A glycine is the most distinctive residue of this site on ribosomal RNA small subunit methyltransferase E from Alphaproteobacteria: it lacks a side chain, yet sits in a strand between a leucine and a valine.

Target: MIPKPYSLRLFVPSDLGKNLGVVLDKTQSHYVATVMRRSAGDRIALFNGRDGEWLGELQDVHKNHCLVHVTEQLRPQLTEPDIELLFAPVKKVQTALIVQKATELGVASLQPVQTQRTNAERVREDKMELQAMEAAEQCERLNLPVVHGLVRLEQALAALEPERALVFCNERLTGKSAGTVLPNLAPSEKWAVVTGPEGGFTDEEIELISARPNTYAISLGPRILRAETAVIASLSLLQAFHGDWT

Starting minibinder: MRRFRLRLEKGATFRERLSAIRQFLGDIFNAGFNIQNMSPEEKEALYELIDRVEEAGENGEEELDLELELEEDD

Predicted starting complex, target first:
Amino acid sequence: MIPKPYSLRLFVPSDLGKNLGVVLDKTQSHYVATVMRRSAGDRIALFNGRDGEWLGELQDVHKNHCLVHVTEQLRPQLTEPDIELLFAPVKKVQTALIVQKATELGVASLQPVQTQRTNAERVREDKMELQAMEAAEQCERLNLPVVHGLVRLEQALAALEPERALVFCNERLTGKSAGTVLPNLAPSEKWAVVTGPEGGFTDEEIELISARPNTYAISLGPRILRAETAVIASLSLLQAFHGDWT
Amino acid sequence: MRRFRLRLEKGATFRERLSAIRQFLGDIFNAGFNIQNMSPEEKEALYELIDRVEEAGENGEEELDLELELEEDD
């Protein structure tokens, strides 16, 4: 086990630089002071999506205010590949898992979409943002994915730039395995993956998605995958062939 | 006694308030002060100053010109 110079990582909105001070907000202060039980002198890592990852020393630990002295840059800023995930929300636990794992897999944005077989009429954007932030803090990511509000599938597809390559899983597809399709696609600077709800897309929705230019259907094998599994698998394969696993 | 000033213009945005706090705390650290060694009265004054800056945009538009005095060690 290789020890880290810090005991936890936190996303902060503040600019970061050598010898700057950061005040953690009330929620983060409670987490540091009460949940994690850190003390003055303890070291933490801070990141803000733009200045890289910085080491900080807790100067005071207060349940409503924690003060951090920012000391040195641990890593320069890195960006994730430009990959958007369009997903149909499912039950709360599985939706939380989708947000968590998509963040770990390096998506640039999370776009919940409403489909015919989607039961959710609303999503808690604030809860998804917190879930993504917690995942980014734990997986050593240096930014947060953008979390969008729920829109209809048709609207989300129409909003994609024409140059964005869209990949979707079609379980009824034969002979078009992900392992064959993905490595043969032209390089792109912009990707999206769209996944359906528990019951999958309707035939009408498959036609709608397939009609979009720059769209590629893939099969994730012969077994029916749960929605969260399809998200993880498709993002992993995309990262492997066209993302930052290369 | 060492004096640290924080000035915040009327209508400061959330990011400007964060920047003001960041620079203010940075000045204290660059002068060699350790927050843990401050008296309880100095800590309370510091936290009250931070609270005032954080709340400035929410409670209305006002200009702030705040000061904190800290005792220097010999």
């Amino acid at each position: 086990m290789i020890p880290k110079p810090y005991s936890l990582r936190l996303f902060v909105p503040s600019d970061l630089g050598k010898n700057l001070g950061v005040v953690l907000d009330k929620t983060q202060s409670h987490y540091v002071a009460t949940v994690m039980r850190r003390s003055a002198g303890d070291r933490i890592a801070l990141f803000n999506g733009r200045d890289g990852e910085w080491l900080g020393e807790l100067q005071d630990v207060h349940k409503n205010h924690c003060l951090v002295h920012v000391t040195e840059q641990l890593r320069p800023q890195l960006t994730e590949p430009d990959i958007e995930l369009l997903f149909a929300p499912v039950k709360k636990v599985q939706t939380a898992l989708i947000v968590q794992k998509a963040t770990e897999l390096g998506v640039a944005s999370l776009q919940p979409v409403q489909t015919q077989r989607t039961n959710a009429e609303r999503v808690r954007e604030d809860k998804m943002e917190l879930q993504a932030m917690e995942a980014a803090e734990q997986c050593e990511r240096l930014n947060l994915p953008v979390v969008h509000g729920l829109v209809r599938l048709e609207q989300a597809l129409a909003a994609l730039e024409p140059e964005r390559a869209l990949v979707f899983c079609n379980e009824r597809l034969t002979g078009k395995s992900a392992g064959t399709v993905l490595p043969n696609l032209a390089p792109s600077e912009k990707w999206a993956v769209v996944t359906g709800p528990e019951g999958g897309f309707t035939d009408e929705e498959i036609e709608l998605i397939s009609a979009r230019p720059n769209t590629y259907a893939i099969s994730l094998g012969p077994r029916i995958l749960r929605a969260e599994t399809a998200v993880i698998a498709s993002l992993s394969l995309l990262q492997a062939f066209h993302g930052d696993w290369t | 006694m060492r004096r640290f000033r924080l000035r915040l213009e009327k209508g400061a945005t959330f990011r400007e308030r964060l920047s003001a706090i960041r620079q203010f705390l940075g000045d204290i650290f660059n002068a060699g002060f350790n927050i843990q060694n401050m008296s309880p009265e100095e800590k309370e004054a510091l936290y009250e100053l931070i609270d005032r800056v954080e709340e400035a945009g929410e409670n209305g538009e006002e200009e702030l010109d705040l000061e904190l005095e800290l005792e220097e060690d010999d």

The binder's first helix crosses that glycine, target Gly21. A loop then passes target Gln59, and the second helix meets target Asp60, His62, His65 and Leu67. Structures and binding changes alike are computed rather than measured, reflecting how a prediction model rates each interface. Every swap is made in the binder, on the best sequence so far, called the working design.

## Design 1: positions 15 and 29

Swapping arginine 15 to lysine and phenylalanine 29 to valine reduces predicted binding. Both sit in the first helix, where Arg15 forms a salt bridge with target Asp15 and Phe29 rests against target Leu20, Gly21, Gln59 and His69. The variant cannot be placed reliably. Lysine keeps the charge, so the missing ring is the likelier cause, though the swaps are not separated.

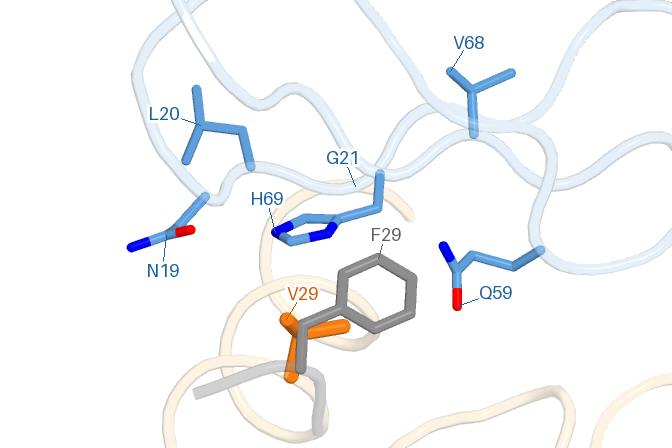
Phenylalanine 29 (gray) to valine (orange), with target residues including Leu20, Gln59 and His69 in blue. The close-ups each come from a single predicted structure, whose polar contacts are dashed; the discussion ignores those that don't recur across predictions.

## Design 2: positions 15 and 50

Arginine 15 to asparagine with isoleucine 50 to glutamate is inferior by the score, and no dependable complex emerges. Asparagine cannot keep the salt bridge to target Asp15, while glutamate brings a charge to where the second helix meets target Val23 and His65. Either could be responsible.

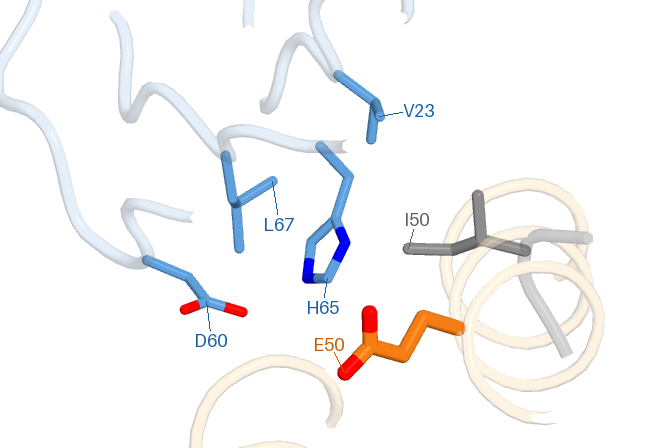
Isoleucine 50 to glutamate, near target Val23, His65 and Leu67.

## Design 3: position 14

Phenylalanine 14 to asparagine leaves predicted binding essentially unchanged and is not kept. This first-helix position loses its contact with target Pro13, as does binder Leu18. Binder Ile21 and Lys43 also part from target Val23 and Asp60, respectively, suggesting that these contacts contribute little.

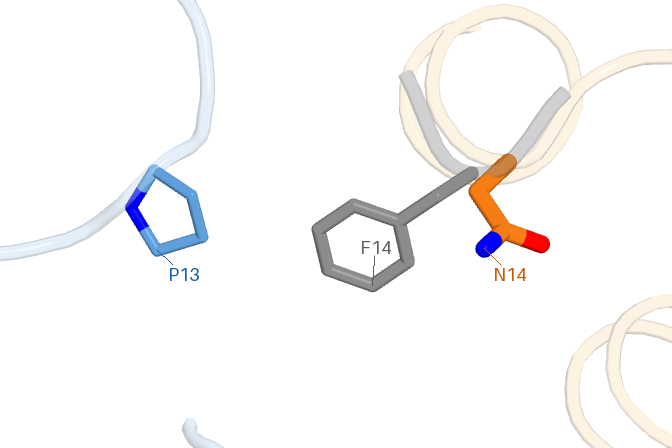
Phenylalanine 14 to asparagine, beside target Pro13.

## Design 4: position 30

With asparagine 30 to isoleucine, the score is about level, and the working design stays. A hydrogen bond from the first helix to target Asn19 gives way to nonpolar contact with the same residue. Packing shifts elsewhere too, and the exchanges appear to balance.

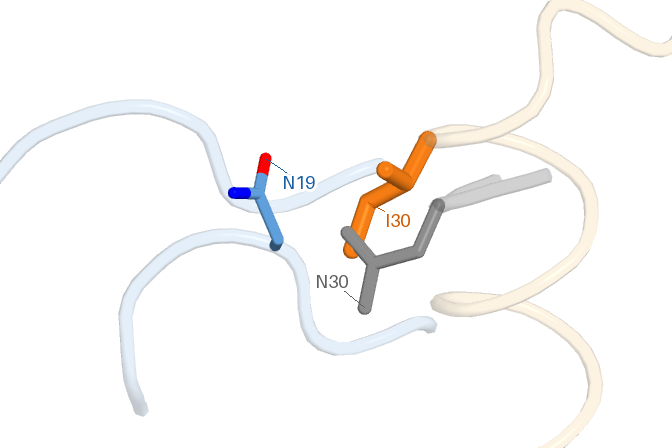
Asparagine 30 to isoleucine, beside target Asn19.

## Design 5: positions 22 and 36

Arginine 22 to phenylalanine plus glutamine 36 to glutamate reduces predicted binding and leaves the binder's placement uncertain. Binder Arg22 lies against target Leu20 and pairs with target Asp15, a salt bridge that phenylalanine cannot make. The other swap adds a charge to the loop near target Ala40, and the two effects cannot be untangled.

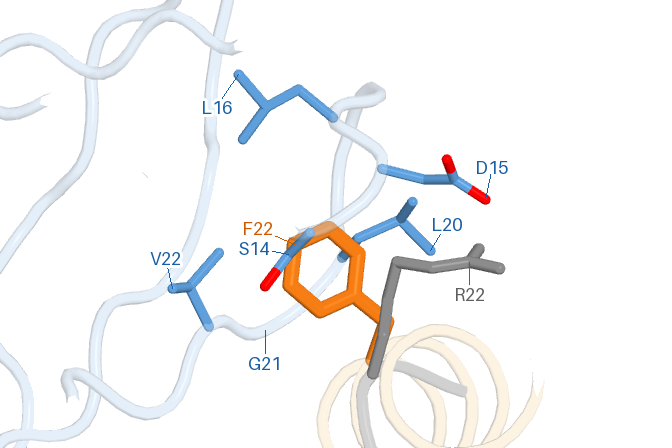
Arginine 22 to phenylalanine, near target Asp15, Leu20 and Gly21.

## Design 6: position 21

Changing isoleucine 21 to leucine makes no appreciable difference to predicted binding, so isoleucine stays. It touches target Val23 from the first helix, whereas the differently branched leucine finds no stable partner. That contact seems dispensable.

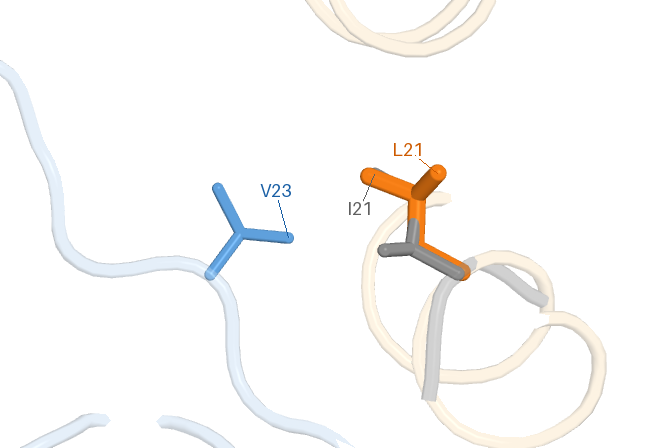
Isoleucine 21 to leucine, beside target Val23.

## Design 7: position 29

Phenylalanine 29 to leucine, made alone, is inferior by the score. The model no longer settles on a binding arrangement. Since leucine is also hydrophobic, the surface formed by target Leu20, Gly21, Gln59 and His69 probably calls for the size and flat shape of the ring.

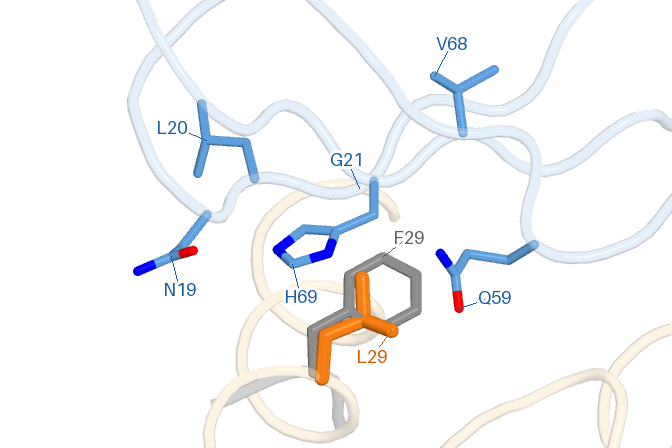
Phenylalanine 29 to leucine, among target Leu20, Gly21, Gln59 and His69.

## Design 8: position 47

When tyrosine 47 changes to threonine, predicted binding is reduced and the complex becomes uncertain. From the second helix, Tyr47 hydrogen-bonds to target Asp60 and lies against target His62, His65 and Leu67. Threonine keeps a hydroxyl but is probably too short to span these partners.

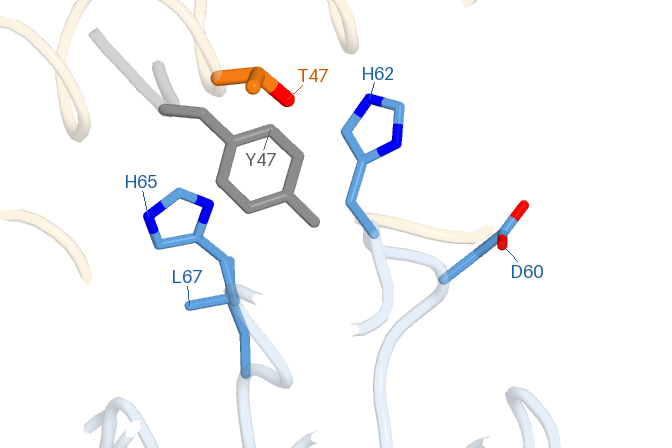
Tyrosine 47 to threonine, with target Asp60, His62, His65 and Leu67.

## Design 9: position 47 again

Tyrosine 47 to histidine improves predicted binding and gives a new working design. The smaller ring still touches target His62, His65 and Leu67, and it hydrogen-bonds to both Asp60 and His65. Its two nitrogens may suit this polar patch better than one hydroxyl does. The gain comes even though binder Arg15 and Lys43 lose their salt bridges.

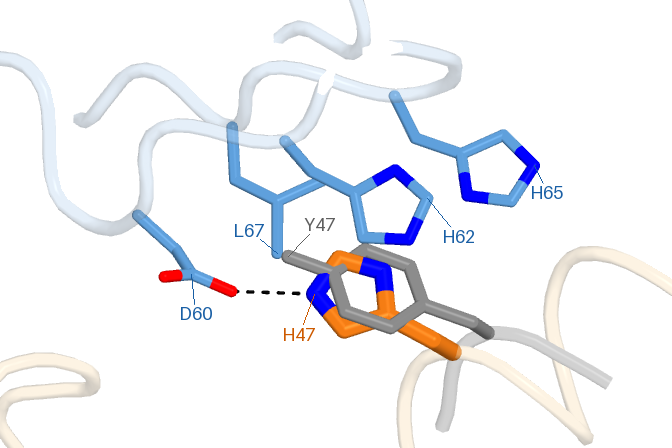
Tyrosine 47 to histidine, with target Asp60, His62, His65 and Leu67.

## Design 10: positions 29 and 46

Combining phenylalanine 29 to methionine with leucine 46 to isoleucine reduces predicted binding. Of the ring's partners, methionine retains only target His69. In the second helix, Ile46 merely grazes target Leu67, where leucine sat snugly, and binder His47 loses its bond to target His65. Looser packing at either position could explain the decline.

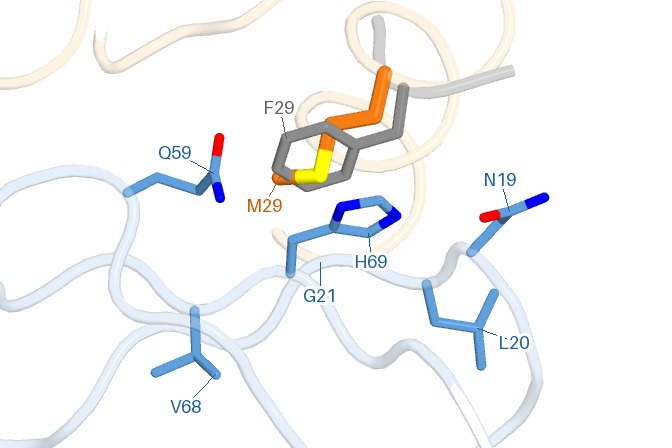
Phenylalanine 29 to methionine, near target Leu20, Gln59 and His69.

## Design 11: position 26

Glycine 26 to methionine is inferior by the score. At Gly26 the first helix just brushes target Asn19, Leu20 and Gly21. Methionine gains contact with target Leu20 while binder Arg22 loses it, so the added bulk may crowd a close approach.

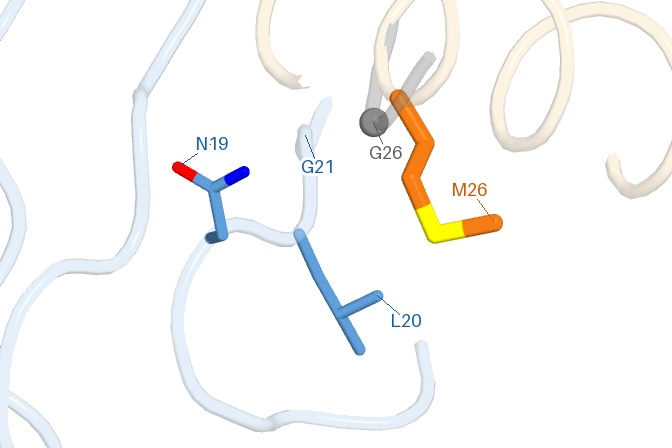
Glycine 26 to methionine, opposite target Asn19, Leu20 and Gly21.

## Design 12: positions 21 and 25

Together, isoleucine 21 to valine and leucine 25 to glutamine sharply reduce predicted binding, with no trustworthy placement. The original first-helix residues cover target Val23 and Gly21, respectively. Since position 21 tolerates losing its contact in design 6, burying a polar amide at 25 is the stronger suspect, though an unproven one.

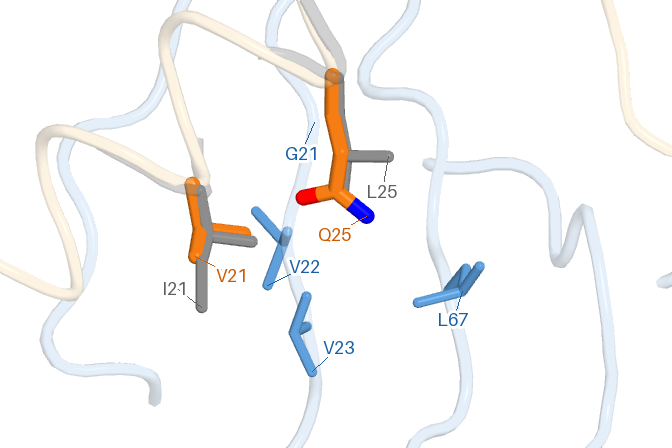
Leucine 25 to glutamine and isoleucine 21 to valine, overlaid on the earlier design's pose beside target Gly21, Val22, Val23 and Leu67.

## Design 13: position 22

Arginine 22 to serine greatly improves predicted binding and joins the working design. The salt bridge to target Asp15 and the contact with target Leu20 disappear. Instead, both the backbone and the hydroxyl of Ser22 hydrogen-bond to the backbone of target Gly21. A small residue probably lets the helix reach a main chain that glycine leaves accessible.

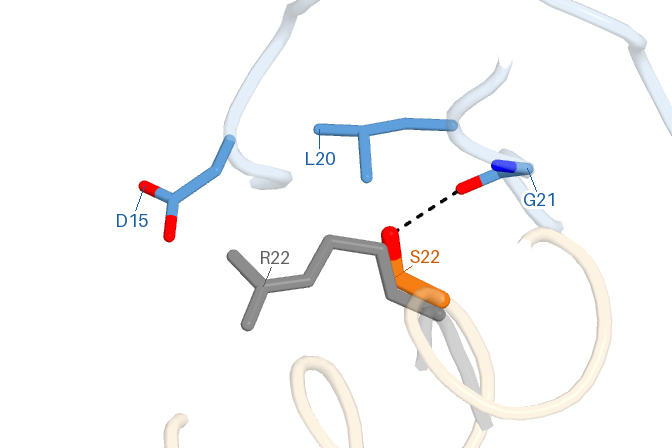
Arginine 22 to serine, with target Asp15, Leu20 and Gly21.

## Design 14: positions 29 and 50

The pairing of phenylalanine 29 to tyrosine and isoleucine 50 to methionine is inferior by the score. Tyrosine gains a hydrogen bond to the backbone of target Val68 but leaves target Leu20, while methionine keeps isoleucine's partners. Binder Gln36 loses its backbone bond to target Gln59. The hydroxyl may displace the ring, but methionine could share the blame.

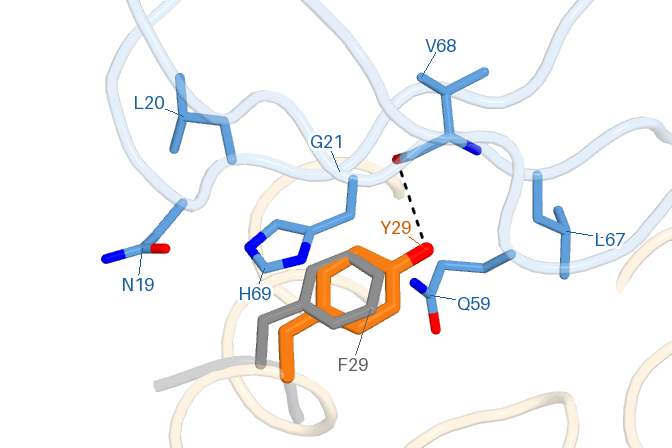
Phenylalanine 29 to tyrosine, near target Leu20, Gln59, Val68 and His69.

## Design 15: positions 22 and 47

With serine 22 to glutamine and histidine 47 to tyrosine, predicted binding is greatly reduced. Glutamine's side chain bonds to the backbone of target Asp15 and Gly21, but the direct bond between main chains is gone. Tyrosine keeps the hydrogen bond to target Asp60 and loses the one to His65. Both swaps remove earlier gains, so both plausibly contribute.

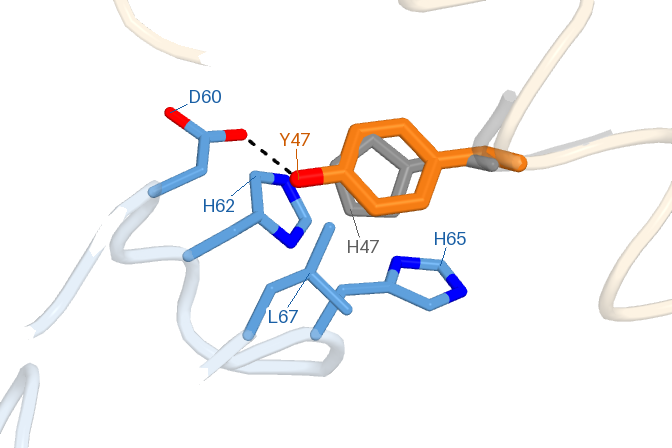
Histidine 47 to tyrosine, with target Asp60, His62, His65 and Leu67.

## Design 16: position 30

Asparagine 30 to glutamate leaves predicted binding about the same and is not adopted. Glutamate preserves the hydrogen bond to target Asn19, although binder Gln36 loses its backbone bond to target Gln59. As with isoleucine, the position appears permissive.

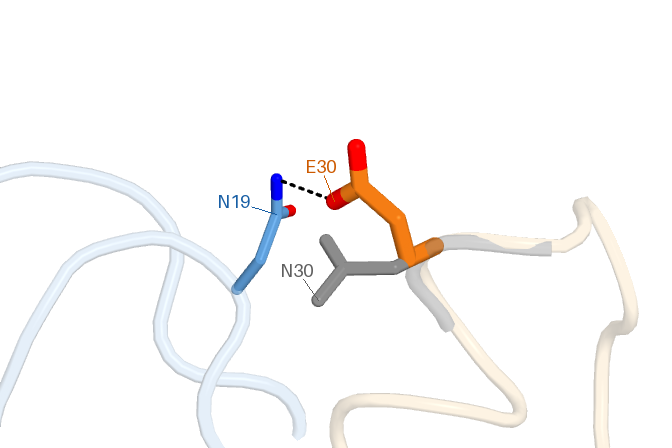
Asparagine 30 to glutamate, beside target Asn19.

## Design 17: positions 25 and 36

Leucine 25 to methionine with glutamine 36 to isoleucine is superior by the score, and both swaps are kept. The longer, flexible methionine reaches target Val22 as well as Gly21 and Leu67. In the loop, isoleucine still touches target Gln59 but gives up contact with target Ala40 and hydrogen bonds to Glu57 and Gln59. Better nonpolar packing may outweigh these losses, though neither swap is tested alone.

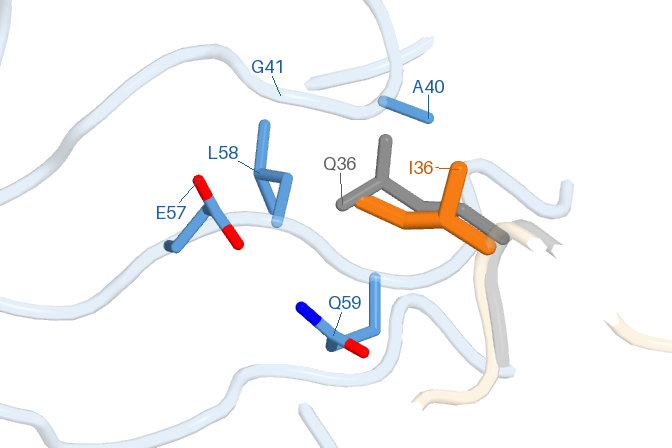
Glutamine 36 to isoleucine, near target Ala40, Glu57 and Gln59.

## What the predictions favor

Design 17 is the best overall, with predicted binding far above that of the start and a confidently modelled interface. It carries Ser22, Met25, Ile36 and His47.

Final sequence: MRRFRLRLEKGATFRERLSAISQFMGDIFNAGFNIINMSPEEKEALHELIDRVEEAGENGEEELDLELELEEDD

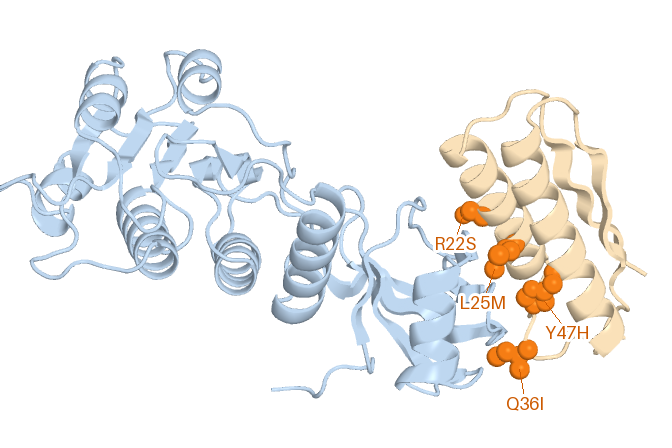
The final complex, with the target pale blue, the binder pale orange and side chains that differ from the start as orange spheres.

The predictions favor an interface built on three binder positions. At 22 they prefer a small serine that bonds to the backbone of target Gly21. At 29 they prefer phenylalanine against target Leu20, Gln59 and His69: every design replacing it is inferior, although only leucine is tested alone. At 47 they prefer histidine, a compact polar ring that bonds to target Asp60 and nestles against His62, His65 and Leu67. Its extra bond to His65 is absent from the final model.

Around these, the favored binder keeps hydrophobic residues at 25, 46 and 50 over target Leu67, and isoleucine at 36, though this evidence comes from paired swaps. Binder positions 14, 21 and 30 tolerate the single swaps tried. The predictions argue against bulk at 22 or 26, against losing the ring at 29 or 47 and, more tentatively, against polar or charged side chains at 25 or 50.